# Side-chain substitutions in a minibinder against a phage baseplate assembly protein

## The starting interface

The starting design was an 85-residue minibinder directed at a phage baseplate assembly protein from Gammaproteobacteria.

Target sequence: MSSASGAAVEGESHLKQSIEDILLTPVGSRLMRREYGSALFSLLDQPDNEVTRLRLISAAVIALWKWEPRITPTQITFESVAQGARTMTISAQRSDSLSAITTDITI

Starting binder sequence: MSKKKKKKDREREEAREAMLDIMLRHFKKMRAKMRGGDSEERKRRAKKILKILAKIFAQNGFSADDVSEVMDEVIDRLDDEDDDQ

Predicted complex (target, then binder):
């Protein structure tokens, strides 16, 4: 175990924060950057079925592709945690180190 | 033949239709926003996003055959639109 793992955790933490910020910011909610964010929130009132999952996946991938070029999404999964809420788990590969990162958001 | 199988077939067809709609809308939207380059370069860049989506859909249990057929249909429809331009 080396101190290099600490530096990788700090860079990974910064990328996780970026992913969370992009996905949790509704498109149109920033005055200076109205296109920034994701369309996830427009989908939250829809029933939990396969079509809604397709739409949620596409909204996340498009937002990350547009706003976080340092990663490439590789897997997106969902878990219902409470009535009306879901945990979305995003796995991505970093383009700079070929390592995978995984982060969760609640939507 | 059970009622569960009929419901499962309907859900699969709805998912296929949603994939087609999603991919057509995003491909057209990305092409419309891309400036510079020629039509083939913009089409090539938009296909890269569609490939990422297709992989993730297949990992989420959607049929790889359906995903592939939808991608081919999206590409065919967009080639027809280029003829209209």
């Amino acid at each position: 175990m080396s101190s290099a793992s600490g530096a990788a955790v700090e860079g990974e933490s910064h990328l996780k924060q970026s992913i969370e910020d992009i996905l949790l910011t509704p498109v149109g909610s920033r005055l200076m950057r109205r296109e920034y964010g994701s369309a996830l929130f427009s989908l939250l009132d829809q029933p939990d079925n396969e079509v809604t999952r397709l739409r949620l996946i596409s909204a996340a991938v498009i937002a990350l592709w547009k706003w976080e070029p340092r990663i490439t999404p590789t897997q997106i999964t969902f878990e219902s945690v409470a009535q009306g809420a879901r945990t979305m788990t995003i796995s991505a590969q970093r383009s700079d180190s070929l390592s995978a990162i995984t982060t969760d958001i609640t939507i | 033949m059970s009622k569960k199988k009929k419901k499962k077939d309907r859900e699969r067809e709805e998912a296929r239709e949603a994939m087609l709609d999603i991919m057509l809308r995003h491909f057209k939207k990305m092409r419309a926003k891309m400036r510079g380059g020629d039509s083939e370069e913009r089409k090539r860049r938009a296909k890269k996003i569609l490939k990422i989506l297709a992989k993730i859909f297949a990992q989420n249990g959607f049929s790889a055959d359906d995903v592939s057929e939808v991608m081919d249909e999206v590409i065919d429809r967009l080639d027809d639109e280029d003829d209209d331009q």

Two binder helices lay against a target helix spanning E50 to W65 and an adjoining strand, T72 to I76. The binder's first helix contributed A18, M19, I22, H26 and M30 to the packing, and its second contributed I49, I52, L53, I56 and F57. In the following loop, binder N60 hydrogen-bonded to the strand, while F62 rested on target E50 and L54.

All structures were predicted, and each change was judged by a computed interface score, with nothing measured. Each variant was made from, and compared with, the best design so far, called the incumbent. All substitutions were in the binder.

## Contacts along the target helix

The first variant combined E11H, A18V, I22L and F57A. E11 had sat near the like-charged target E50 and A18 against V51, while I22 had covered target L54, R55 and S58, and F57 target L54 and I57. The combination was inferior by the score. V18 added contact with target R55, but L22 kept only R55 and A57 merely grazed L54. Lost cover over the target's nonpolar L54 and I57 was a plausible cause.

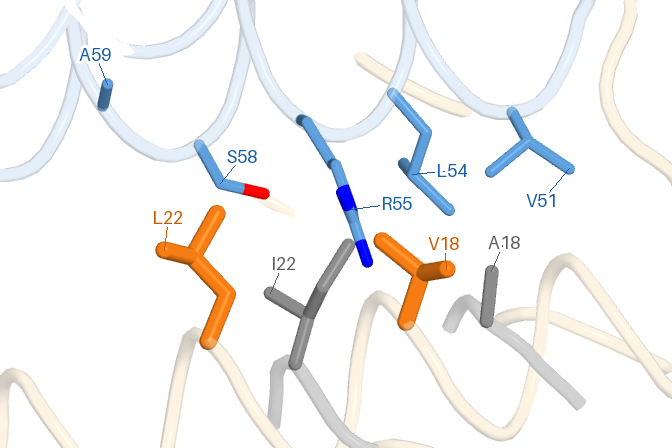
Binder I22L and A18V near target V51, L54, R55 and S58, with old side chains gray, new ones orange and target residues blue. Each close-up shows one of several predicted models, with close polar atoms joined by dashes; the text counts only contacts that most of the models share.

I49L and Q59N altered a residue packed on target W65 and one at the fringe of target T74 and Q75. The pair was predicted to be beneficial, and the variant became the incumbent. Both positions kept their partners, but binder K48 and I52 now also reached W65, and binder N60 gained a hydrogen bond to target Q75. A small change in seating may have helped, though neither substitution could be credited alone.

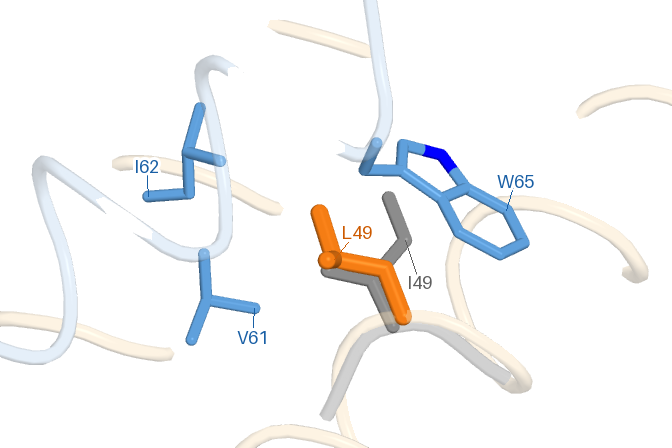
Binder I49L beside target V61, I62 and W65.

N60S shortened a side chain that had packed on target I57 and hydrogen-bonded to Q75 and the I76 backbone. Its predicted effect was neutral, and it was not kept. Serine preserved only the I76 bond, while new contacts elsewhere included a hydrogen bond from binder H26 to target S58. A small polar residue apparently sufficed here.

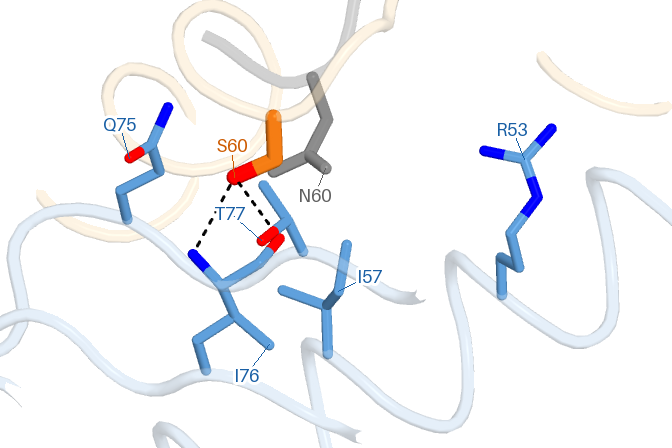
Binder N60S with target R53, I57, Q75 and I76.

In the variant carrying R45Q and F57L, the arginine had only brushed target W65, and the phenylalanine had lain on target L54 and I57. The score did not separate it from the incumbent, which stayed. Q45 packed on W65, whereas L57 retained only target I57, and binder I22 also lost L54. Gains and losses may have cancelled.

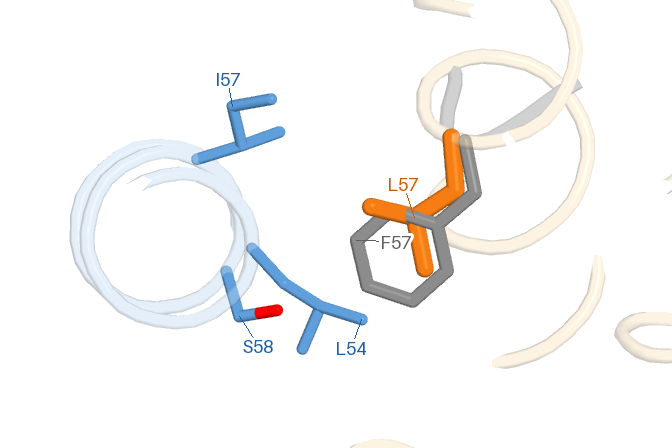
Binder F57L facing target L54, I57 and S58.

E14G, I22K, K33D and L53Y were introduced together. E14 had scarcely met target V51, I22 had packed on target L54 and R55, K33 had formed a salt bridge with target E35, and L53 had lain on target S58 and V61. The result was far inferior by the score. Y53 kept its packing and bonded to the S58 backbone, but the salt bridge disappeared and K22 left L54, placing a positive charge against target R55. These changes, or the poor helix propensity of glycine, could have contributed.

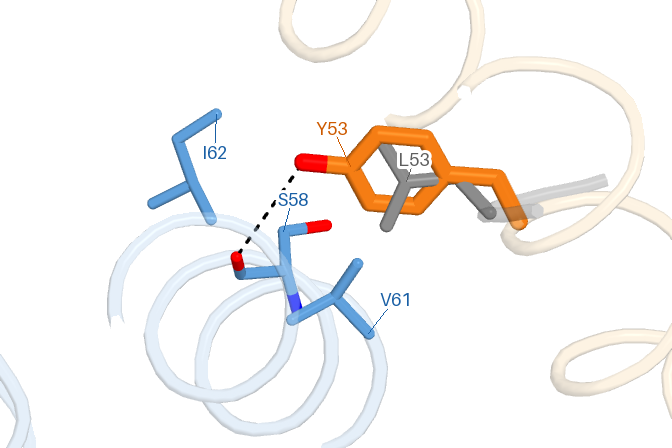
Binder L53Y against target S58, V61 and I62.

F57Y added a hydroxyl to the ring lying on target L54 and I57. This variant was superior by the score and replaced the incumbent. Tyrosine retained both contacts and formed a hydrogen bond to target S58, although binder A18 loosened from V51. The likely advantage was that one side chain now served both the nonpolar patch and its polar neighbor.

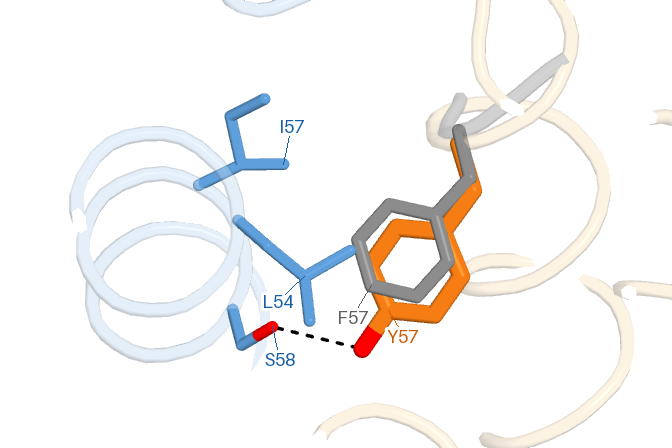
Binder F57Y with target L54, I57 and S58.

## The target strand and the flanks of the helix

The next variant carried A18E, L49I, I52V and I56K. A18 had been marginal to the interface, whereas L49 had packed on target I62 and W65, I52 on W65 and T72, and I56 on P73, T74 and Q75. The set was predicted to be strongly deleterious. The complex could not be modelled reliably, so no new contacts could be assigned. Burying a lysine at position 56 was one possible cause.

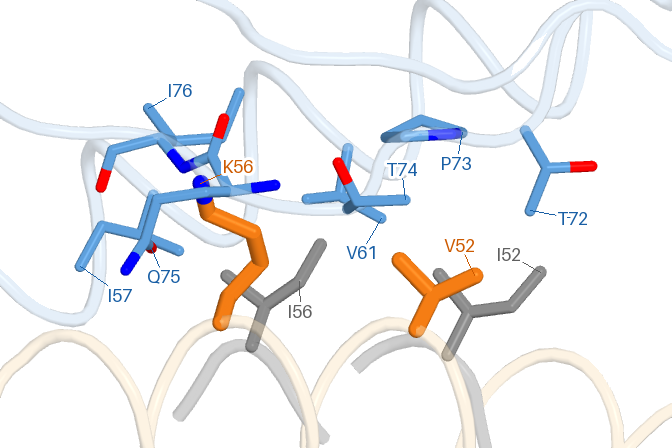
Binder I56K and I52V, overlaid on the earlier design's pose, near target V61 and T72 to I76.

I22Y and I56V changed the residue on target L54, R55 and S58 and the one on target P73 to Q75. By the score, this variant was inferior. V56 stayed on P73 and T74 and added target V61. Y22 shifted to target S58, A59 and I62, bonding to the A59 backbone but abandoning L54 and R55. The ring may have been too large for the isoleucine's site.

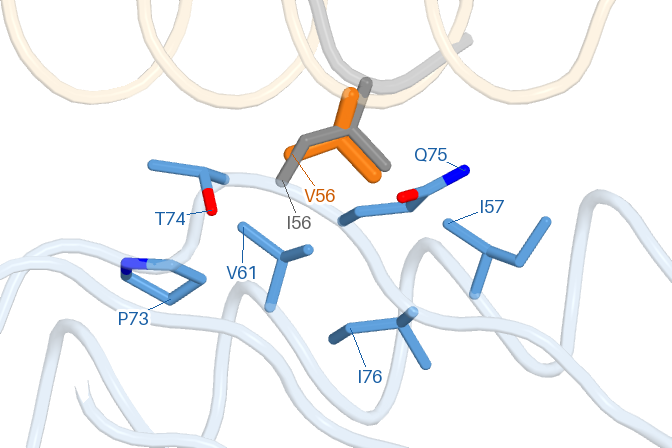
Binder I56V between target V61 and the strand from P73 to I76.

E14L replaced a charged residue that had made only glancing contact with target V51. The change was predicted to be neutral and was dropped. Leucine came no nearer to packing on V51, so its hydrophobicity probably had little surface to act on.

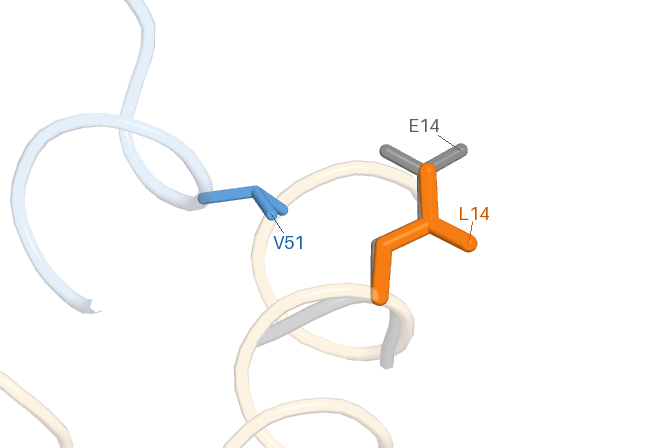
Binder E14L near target V51.

A15I and H26A were then combined with I56V and N60S. A15 had lightly touched target V51 and L54, H26 had packed on I62, and I56 had lain on P73 to Q75. N60 had rested on target I57 and hydrogen-bonded to R53 and I76. The variant proved superior by the score and became the incumbent. I15 packed on target E50, V56 added V61, and A26 largely withdrew from I62. S60 kept the bonds involving its own backbone and target R53, and the I76 backbone, while binder N59 packed on Q75.

Smaller side chains may have eased the fit as I15 extended the interface. No single substitution could be credited, since N60S had been neutral alone and I56V had also appeared in an inferior variant.

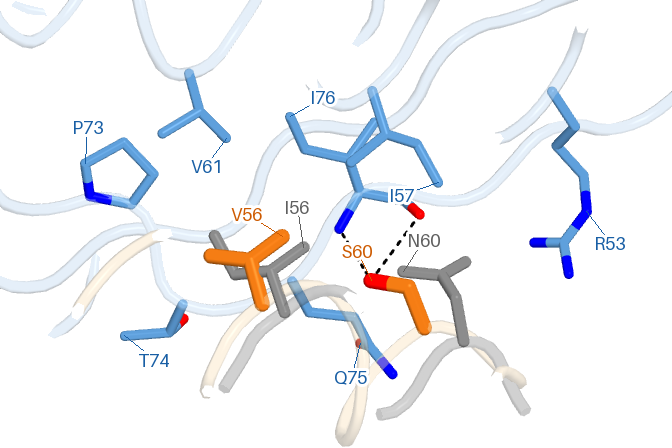
Binder I56V and N60S with target R53, I57, V61 and P73 to I76.

L49Y and V56M enlarged the residues on target W65 and on target V61 and P73 to Q75, respectively. The predicted effect was strongly deleterious. Y49 remained on W65 and M56 additionally reached I76, but binder L53, Y57 and N59 lost their packing on target S58, I57 and Q75, respectively. The added bulk may have levered the second helix out of position.

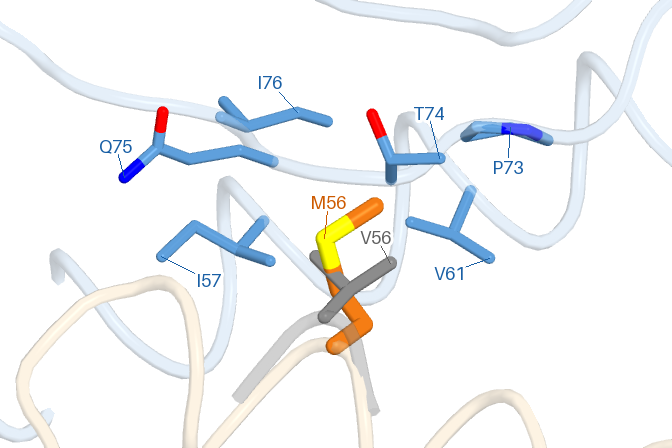
Binder V56M against target I57, V61 and P73 to I76.

## The binder loops and neighboring helix positions

D38S lay in the loop between the binder helices, where the aspartate had no persistent target contact. The score was essentially unchanged, and the incumbent was retained. Serine likewise found no partner, consistent with a position outside the interface.

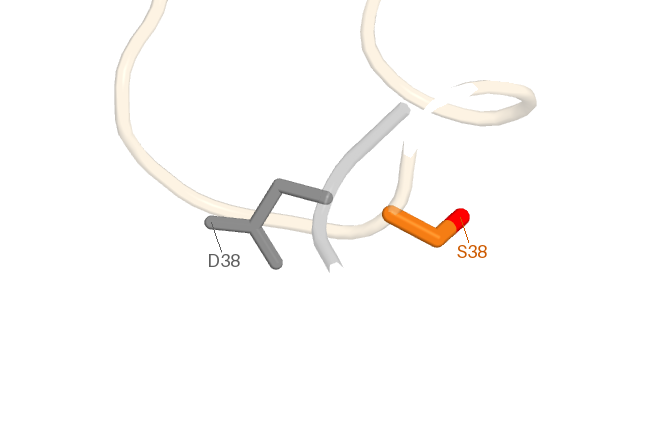
Binder D38S, with no target residue close enough to be drawn.

F62H exchanged the ring that had packed on target R53 and L54. It was predicted to be deleterious. Histidine held only L54, and binder S60 lost its backbone hydrogen bond to R53, although binder M34 gained W65. The smaller, more polar ring probably covered this end of the target helix less well.

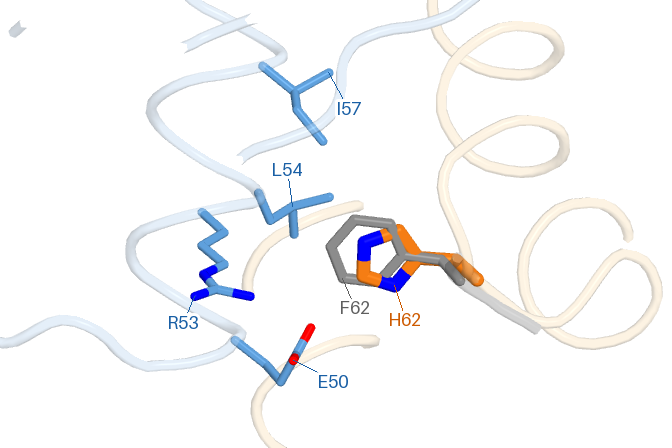
Binder F62H near target E50, R53, L54 and I57.

I15V and L53P affected the residues on target E50 and on target S58 and V61. The pair was inferior by the score. V15 kept E50 and added V51, whereas P53 left both its partners for W65. Proline lacks the amide hydrogen needed within a helix, making distortion of the second helix a likely explanation.

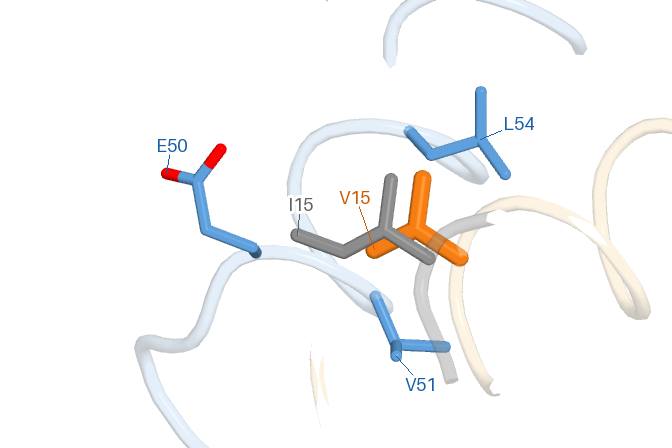
Binder I15V beside target E50, V51 and L54.

Position 53 was varied again with L53V, paired with E11Y. The leucine had packed on target S58 and V61, and the glutamate had barely reached target E50. Together they were predicted to be neutral and were not adopted. V53 preserved both contacts, and Y11 packed on and hydrogen-bonded to E50. These and other gains may have been offset by lost hydrogen bonds from binder Y57 to target S58 and from binder S60 to target R53.

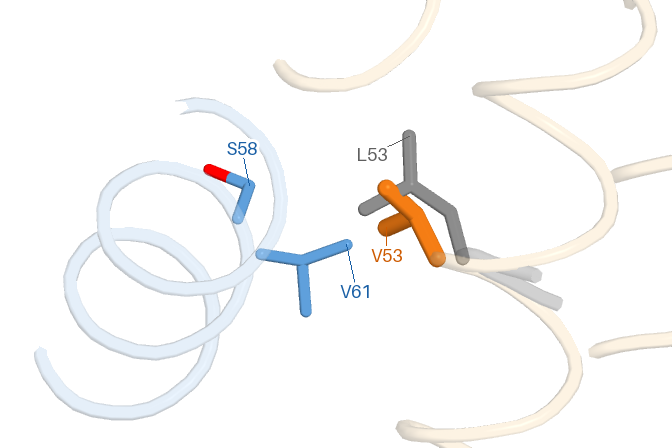
Binder L53V facing target S58 and V61.

Another variant joined I15M, K48E, Y57W and S60W. I15 had packed on target E50, and K48 had lacked a stable partner. Y57 had engaged target L54, I57 and S58, and S60 had bonded to R53 and I76. The score rated this design inferior. M15 broadened its contacts, and W57 kept the S58 bond but lost target I57. W60 packed on target R53, I57, T77 and F78 in place of the serine's hydrogen bonds, while binder V56 and N59 lost Q75. The extra packing apparently did not compensate for a disturbed fit against the strand.

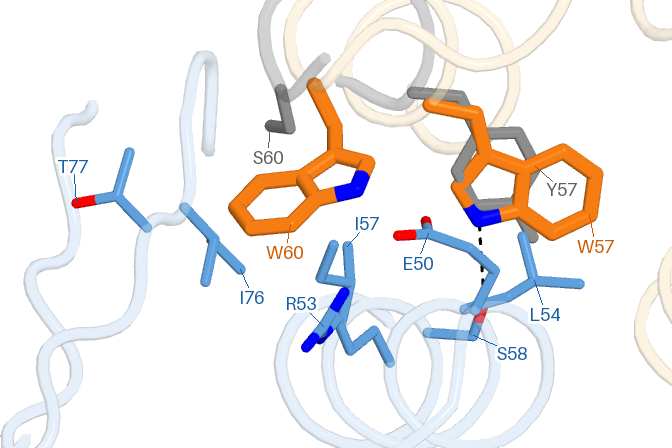
Binder S60W and Y57W among target R53, L54, I57, S58, I76 and T77.

M19L, K48D, Y57L and G61E were tested as a group. M19 had packed on target L54, K48 had no lasting contact, and G61 had skimmed target R53. Y57 had covered target L54 and I57 and bonded to S58. The variant was far inferior by the score. Both leucines kept the packing, and E61 formed a salt bridge with R53, but the S58 bond and the backbone bond from binder S60 to R53 were lost. An earlier neutral variant had lost both too, so the contacts did not explain the size of the drop. The loop may have needed glycine's conformational freedom.

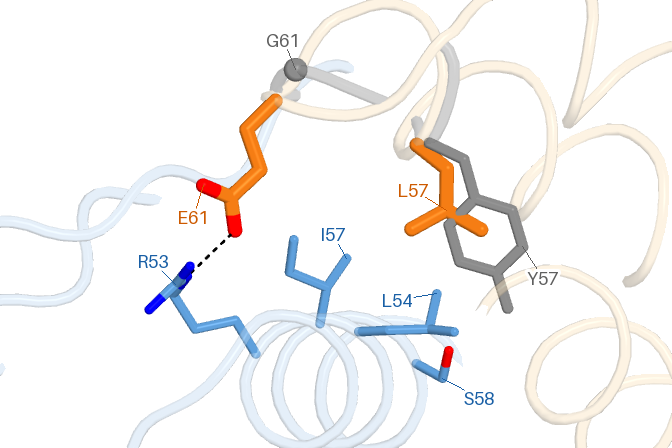
Binder Y57L and G61E with target R53, L54, I57 and S58.

S60P and F62M replaced the serine bonded to target R53 and I76 and the ring on target R53 and L54. A large deleterious effect was predicted. P60 made neither hydrogen bond, M62 had no sustained target contact, and binder M19 and N59 lost contacts with L54 and Q75, respectively. A rigid proline and the missing ring probably unseated the loop.

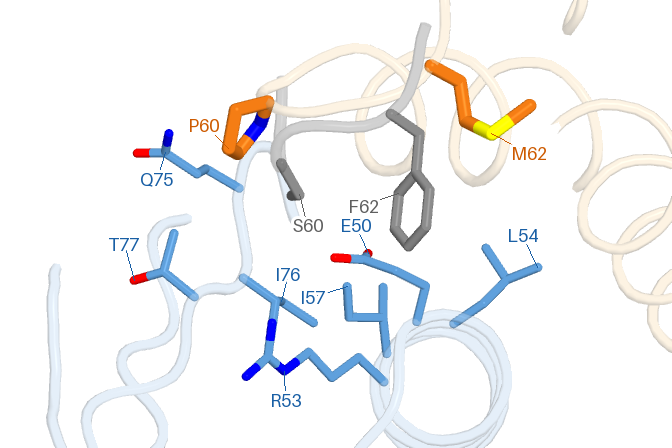
Binder S60P and F62M near target R53, L54, Q75, I76 and T77.

## What the predictions favor at this site

The best design carried A15I, H26A, I49L, I56V, F57Y, Q59N and N60S. It was far superior to the start by the score, and its interface was predicted with confidence.

Final binder sequence: MSKKKKKKDREREEIREAMLDIMLRAFKKMRAKMRGGDSEERKRRAKKLLKILAKVYANSGFSADDVSEVMDEVIDRLDDEDDDQ

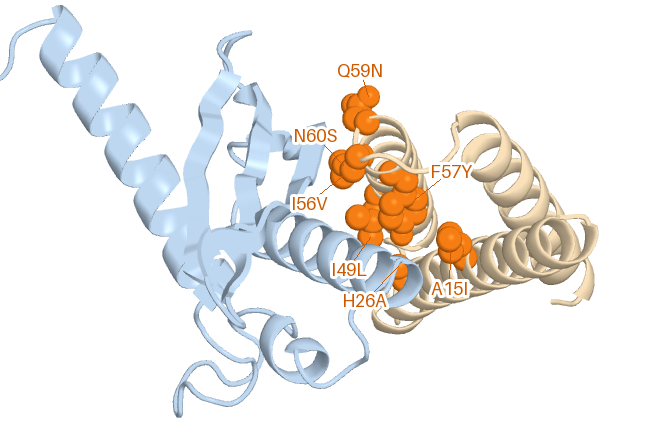
The final complex, with the target pale blue, the binder pale orange and side chains that differ from the start shown as orange spheres.

The predictions favored nonpolar cover along the target helix. Binder I15 met target E50, M19 and I22 covered L54, L53 lay on S58 and V61, and M30 and L49 packed on W65. The clearest preferences, each isolated by a single substitution, were tyrosine over phenylalanine at binder position 57, where it packed on target L54 and I57 and bonded to S58, and phenylalanine over histidine at position 62, against target R53 and L54.

Along the target strand, the predictions favored compact side chains: branched aliphatic residues at binder positions 52 and 56, and small polar ones at 59 and 60, where hydrogen bonds reached target T74 to I76. Single substitutions at binder positions 14 and 38 made little difference.

The changes to avoid were less certain because they came in combinations. The predictions disfavored variants with lysine at binder position 22 or 56, added bulk at 22, 49, 56 or 60, proline at 53 or 60, or glutamate in place of G61. New contacts were often no advantage when existing packing or hydrogen bonds were lost.